Interviewer: The target is bacterial 7,8-dihydroneopterin aldolase.

Target sequence: MRARRGADGGPGYRGAVTVTVELYGLEVAGAHGVEEEERRRPQPFLYDLWLEVPDAATSDRLEATVDYRDVVSCVQEVSAGRQFQLLEAMAAAVADALVDGFELEAARVRVRKPSVRLEASVEWTAATVERRRP

Starting binder: EIERIEERIKFLKALRKSLKIIAAILMELALNAPPDEQEELWKANREVMSIVFDVSAALRKAKRKLKRAKRKQ

Computed backbone of the complex, before any changes:
């Protein structure tokens, strides 16, 4: 309930604000999947990221934000340096790496797998994991 | 202290670049290898990329340390 305190007592309230920086549809090839055939060659996965960055909303400064290129590299390196069977594990590993590597308040990661065959027509399946700074 | 951190950043960038080249070579070899050799080459590629991840993490840490040191000047 912080929104009300700025109006109470002084010139302009400037409490801490978190901003969610978003990246959608990051395509990263990786040799992941439950079946051995899925792991023989890289296949595309899509990553969607929600990164909570403190105090970025009121500043137009690079030091207050995260470098998207470094975020992309981090996701690529987690995917390329490991082999996962489950989307949940992929999402968790990336979320952990982002929280640890970029000093975020939280990272929410969705990994989408568009090549899944099910009994019905499904465009993709996904797992989403959120990690918060301890 | 600032100069040492800057030298370490330069080293880590060069190391990361070299390792990514090795990983790319391993990937190319894996794509062109006979099937019975592909698994070992993909495993080697993953092992190198795991090291790249560690180097990238160290590079991010060094950059944060540099930023903090510059603010104290």

All structures here are computer models, and the effects on binding are predicted from them rather than measured.

What does R16E do to the binder?

Designer: It is predicted to bind far worse. R16, on the binder's first helix, forms a salt bridge with E77, on a target helix. Glutamate puts a negative charge beside that same acid, so attraction probably turns into repulsion. The starting design remains the parent, the best so far and the basis for comparison.

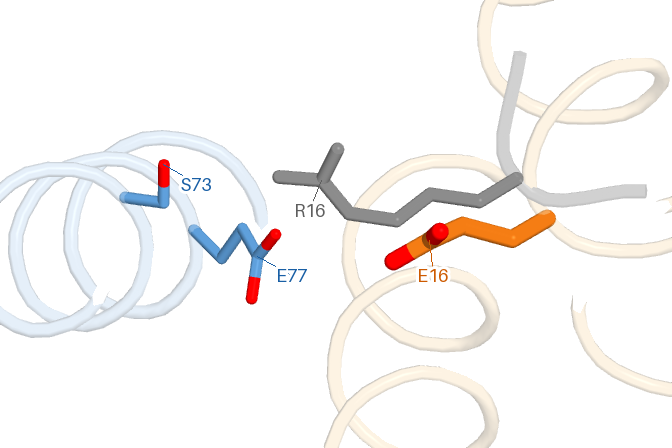
R16E beside target S73 and E77, with the old side chain gray, the new one orange and target residues blue. Each close-up shows one of several predicted models, with close polar atoms joined by dashes; the text counts only contacts that most of the models share.

Interviewer: What about K20R together with Q38E?

Designer: The modelled interface improves. Neither original residue keeps a consistent contact with the target. Now R20, on the first helix, forms a salt bridge with target E77, and E38, on the second, forms one with target R41. Each pairs opposite charges, though their contributions cannot be separated. This mutant becomes the parent.

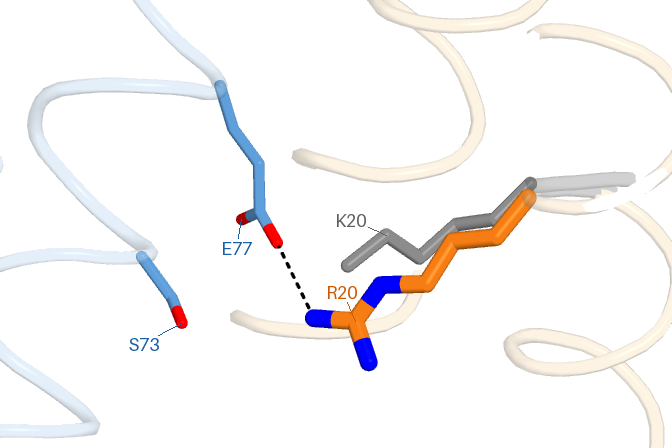
K20R with target S73 and E77.

Interviewer: How does R46I with F53H fare?

Designer: It gives a large predicted loss. Both sit on the second helix. Isoleucine retains the arginine's contact with target Q83 and adds G81. F53 lies against target E77, V78 and A97, whereas the smaller, more polar histidine reaches only E77. Lost hydrophobic packing is a plausible cause, but either mutation could be responsible, and neither is kept.

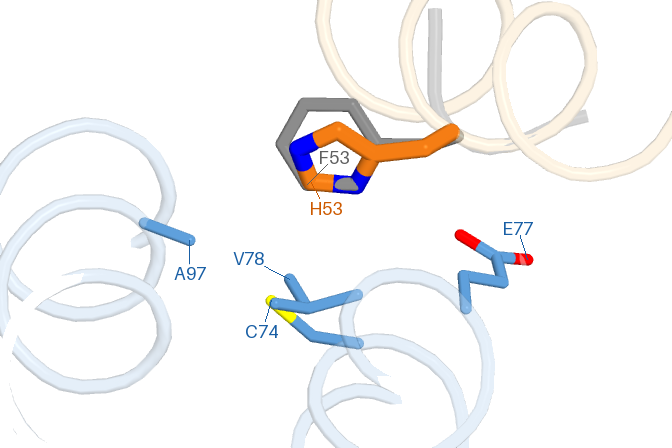
F53H with target C74, E77, V78 and A97.

Interviewer: And R4E?

Designer: Predicted binding is essentially unchanged. This first-helix position makes no lasting contact with the target as either arginine or glutamate, which probably explains why it tolerates a charge reversal when position 16 does not. The parent keeps R4.

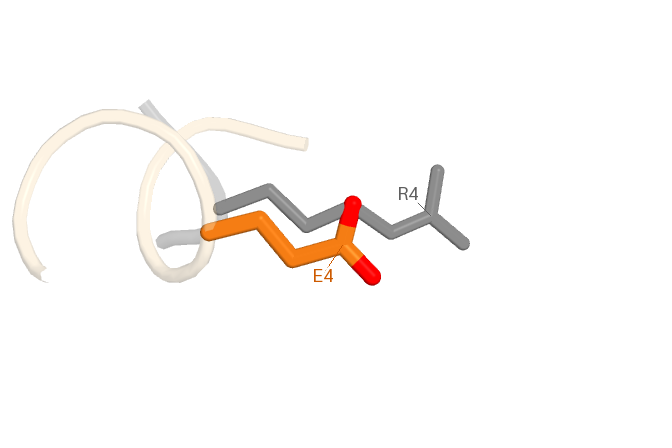
R4E, with no target residue near enough to draw.

Interviewer: What happens with S50Y?

Designer: The modelled interface deteriorates sharply. S50, on the second helix, rests against target G81, and with tyrosine the binder has no reliable placement. Glycine lacks a side chain and lets a neighbouring helix come close, so there may be no room for a large ring. Serine stays.

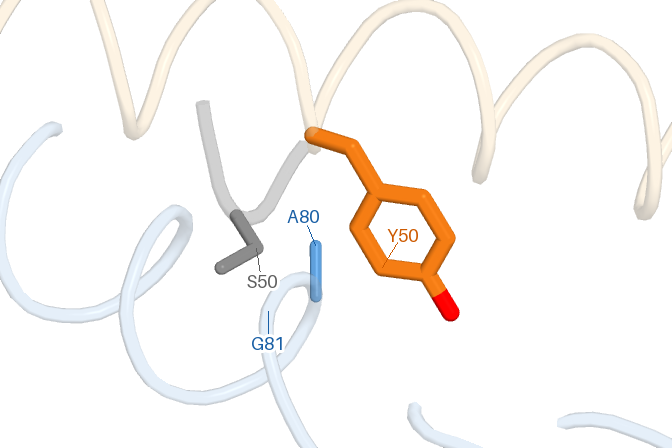
S50Y with target A80 and G81.

Interviewer: What comes of combining F53Y and R64Y?

Designer: That mutant is predicted to bind worse and is set aside. Y53 preserves the packing against target E77, V78 and A97. Further along the second helix, R64 donates a hydrogen bond to the backbone of target G101 and forms a salt bridge with E103. Y64 still touches E103 but loses those polar interactions. This points toward position 64, although the added hydroxyl at 53 may also carry a cost.

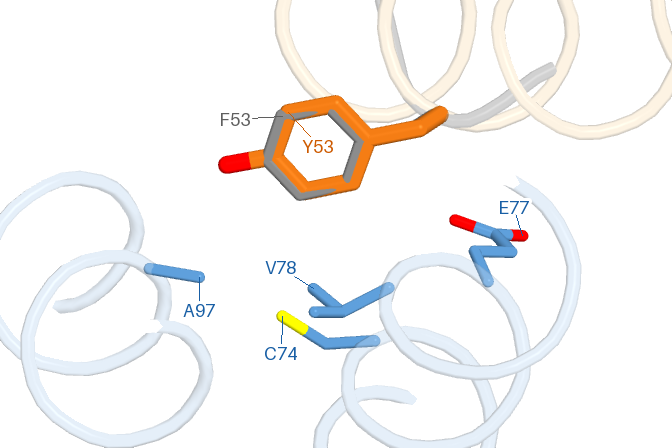
F53Y with target C74, E77, V78 and A97.

Interviewer: How about R46L plus R60E?

Designer: The predicted loss is large, so the parent stands. R46 normally lies against Q83 in a target loop, and R60, also on the second helix, against target G101 and F102. The mutant cannot be placed with confidence, leaving its contacts unknown. Glutamate might be unwelcome near the target's acidic D100 and E103, but leucine could also account for the result.

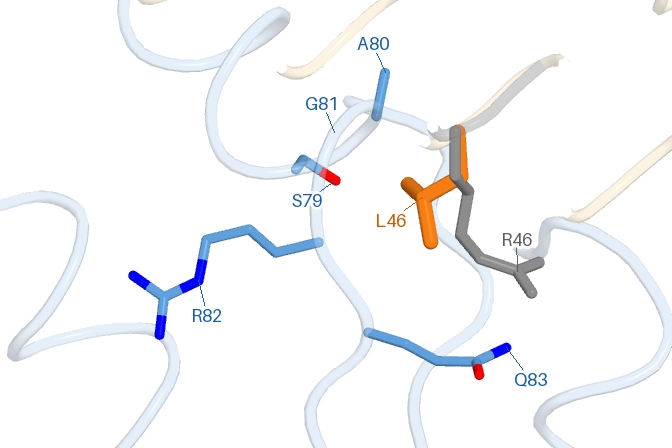
R46L laid onto the parent's pose, with target S79, A80, G81, R82 and Q83.

Interviewer: What do S18K and R46S do together?

Designer: They make predicted binding much worse, and both are dropped. Position 18, on the first helix, has no regular target partner before or after. S46 exchanges the packing against target Q83 for a hydrogen bond to the backbone of A80, while binder W42 gains contact with target R41. These additions may not replace what the long arginine provides, though an indirect effect of K18 remains possible.

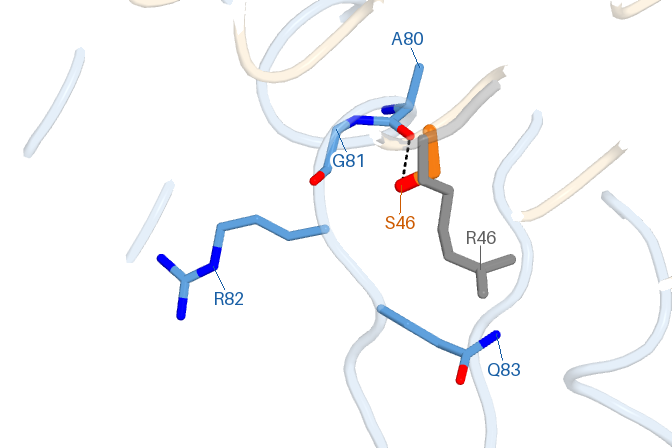
R46S with target A80, G81, R82 and Q83.

Interviewer: And R46W with R60M?

Designer: The modelled interface deteriorates greatly. The parent's arginines meet target Q83, G101 and F102, but the mutant settles into no dependable arrangement for comparison. Both replacements offer hydrophobic surface while removing positive charge that may suit this largely acidic site. Which matters more is unclear, and both arginines stay.

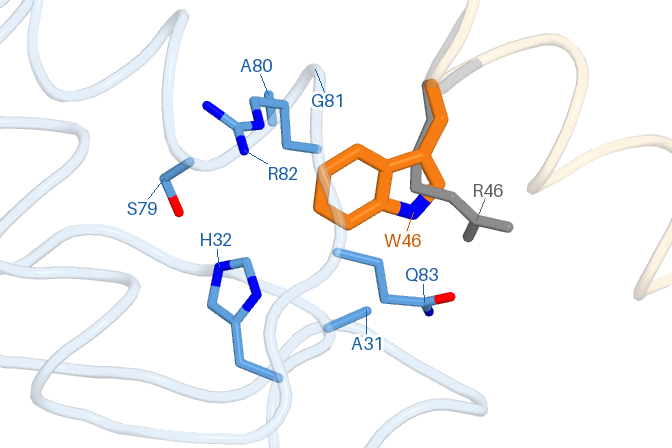
R46W laid onto the parent's pose, with target A31, H32 and S79 through Q83.

Interviewer: What is the result of E38S with R60F?

Designer: It is predicted to bind far worse. Serine removes the charge that pairs binder E38 with target R41, and phenylalanine puts a rigid ring where flexible R60 meets target G101 and F102. The mutant's position on the target is too uncertain for contacts to explain the loss. Neither mutation carries forward.

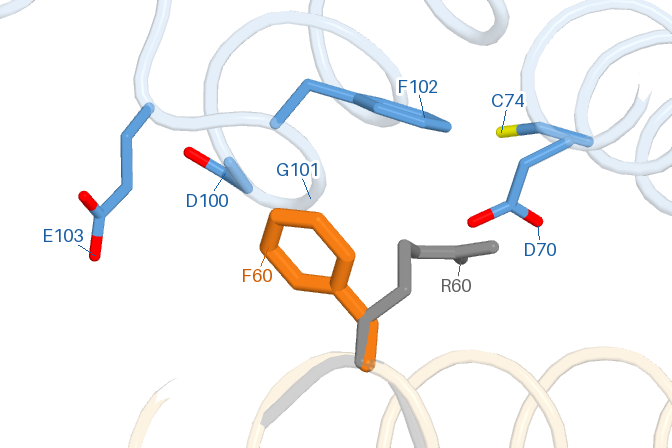
R60F laid onto the parent's pose, with target D70, C74 and D100 through E103.

Interviewer: How does E39H with R46N turn out?

Designer: It brings a large predicted loss and leaves the parent unchanged. E39, on the second helix, has no stable target contact, while R46 leans on target Q83. Asparagine may be too short to take over that role, but with paired mutations and no trustworthy bound structure, that is tentative.

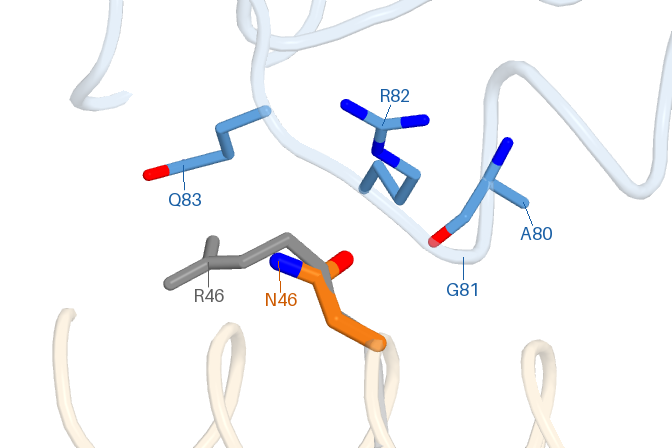
R46N with target A80, G81, R82 and Q83.

Interviewer: What does F53Q do by itself?

Designer: The modelled interface becomes much worse. Glutamine still meets target E77 and V78 but loses A97, and binder S50 loses its contact with target G81. This single mutation shows that position 53 matters in the predictions. A polar amide is probably a poor substitute for a broad ring against valine and alanine, and F53 stays.

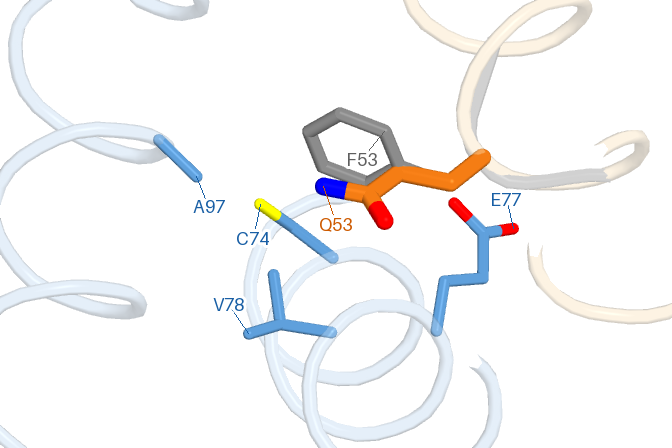
F53Q with target C74, E77, V78 and A97.

Interviewer: And R46Y alone?

Designer: It is predicted to bind far worse, so R46 is retained. Arginine rests against target Q83, whereas the tyrosine mutant has no convincing bound arrangement. Here changing position 46 is sufficient for the loss. Since small, aliphatic and aromatic replacements all appear in poor mutants, arginine's combination of reach and charge may matter, although its modest contact does not explain so large an effect.

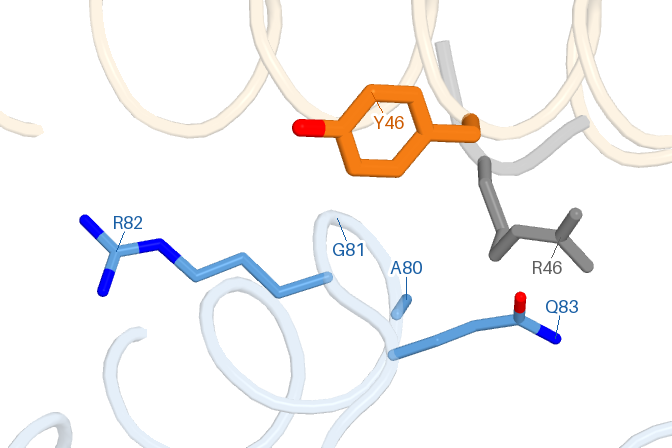
R46Y with target A80, G81, R82 and Q83.

Interviewer: What follows from R64N?

Designer: A predicted loss. Short, neutral asparagine gives up the hydrogen bond to the backbone of target G101, along with the packing and salt bridge at E103. Binder R60 picks up a hydrogen bond to that G101 backbone, but binder K67 loses its own to the backbone of target E63. Length and positive charge both seem useful at 64, and the parent keeps arginine.

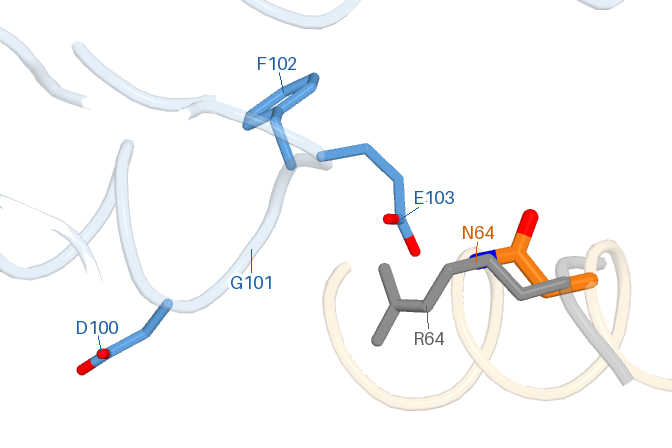
R64N with target D100, G101, F102 and E103.

Interviewer: What about F53L with K67F?

Designer: The modelled interface deteriorates severely, and the mutant is discarded. Leucine touches target E77 and V78 but misses A97, as histidine and glutamine do. Near the end of the second helix, F67 still lies against target E63 but cannot donate lysine's hydrogen bond to its backbone. Hydrophobicity alone may be insufficient at 53, though either change could contribute.

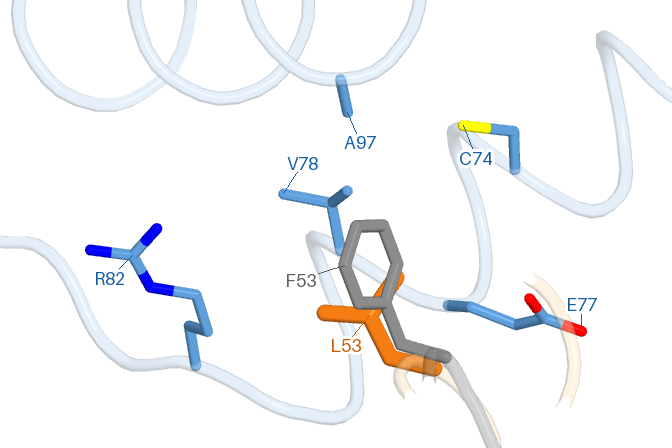
F53L with target C74, E77, V78, R82 and A97.

Interviewer: How does A57M fare?

Designer: It is predicted to bind better. Alanine at this second-helix position makes no persistent target contact, while methionine reaches target D100 and G101. Binder R60 also gains packing against target C74. The longer, flexible side chain appears to fill space that alanine leaves empty. This mutant becomes the parent, with K20R and Q38E still in place.

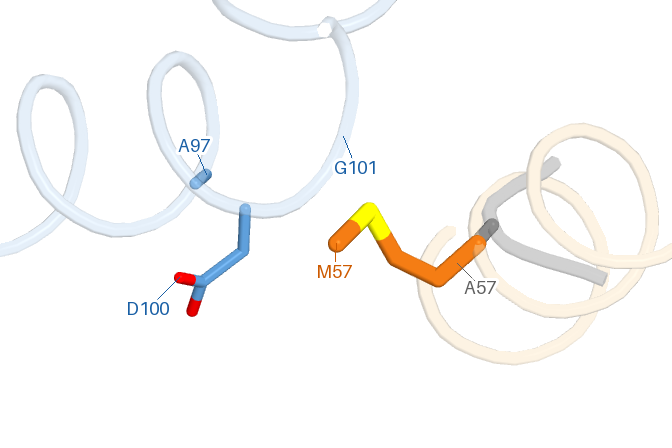
A57M with target A97, D100 and G101.

Interviewer: What happens with R60V?

Designer: There is a predicted loss. In this parent, R60 forms a salt bridge with target D70 and lies against C74, G101 and F102. Valine touches only D70 and F102, with no charge to pair. Binder M57 moves from target D100 and G101 to C74, and binder S50 loses target G81. A new salt bridge from binder K63 to target D70 apparently fails to compensate, so R60 stays.

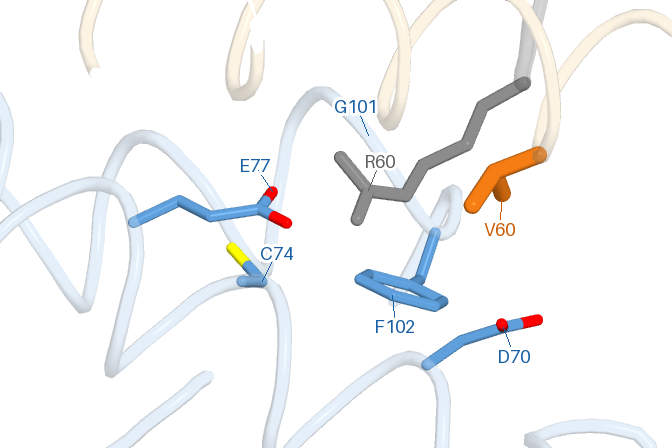
R60V with target D70, C74, E77, G101 and F102.

Interviewer: Which design is best overall?

Designer: The one carrying K20R, Q38E and A57M. It is predicted to bind better than the starting binder, and its interface is modelled with confidence.

Its sequence: EIERIEERIKFLKALRKSLRIIAAILMELALNAPPDEEEELWKANREVMSIVFDVSMALRKAKRKLKRAKRKQ

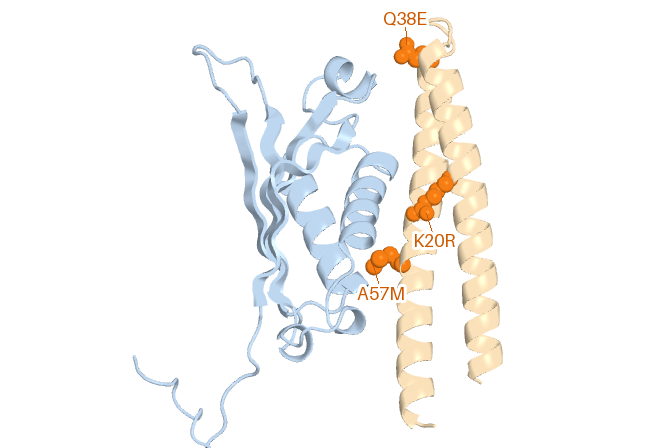
The whole final complex, with the target pale blue, the binder pale orange and side chains that differ from the start as orange spheres.

Interviewer: What does this target want from a binder?

Designer: The predictions favor a closely packed helix supported by complementary charges. At its centre, binder F53 spans target E77, V78 and A97, apparently a job for an aromatic ring. Small serine suits binder position 50 opposite target G81, while longer methionine suits 57 beside target D100 and G101. Binder W42, M49 and V52 add packing, and S56 hydrogen-bonds to target E77, but no mutant tests their preferences.

Around that centre, the predictions favor arginine at binder positions 46, 60 and 64, facing target Q83, D70 and E103 respectively. Binder R20 and E38 are favored as a pair, although only R20's salt bridge to target E77 shows in the final model. They argue against placing an acid near target E77, putting a bulky ring at binder position 50, making 53 smaller or more polar, and trading the interface arginines for short or hydrophobic side chains.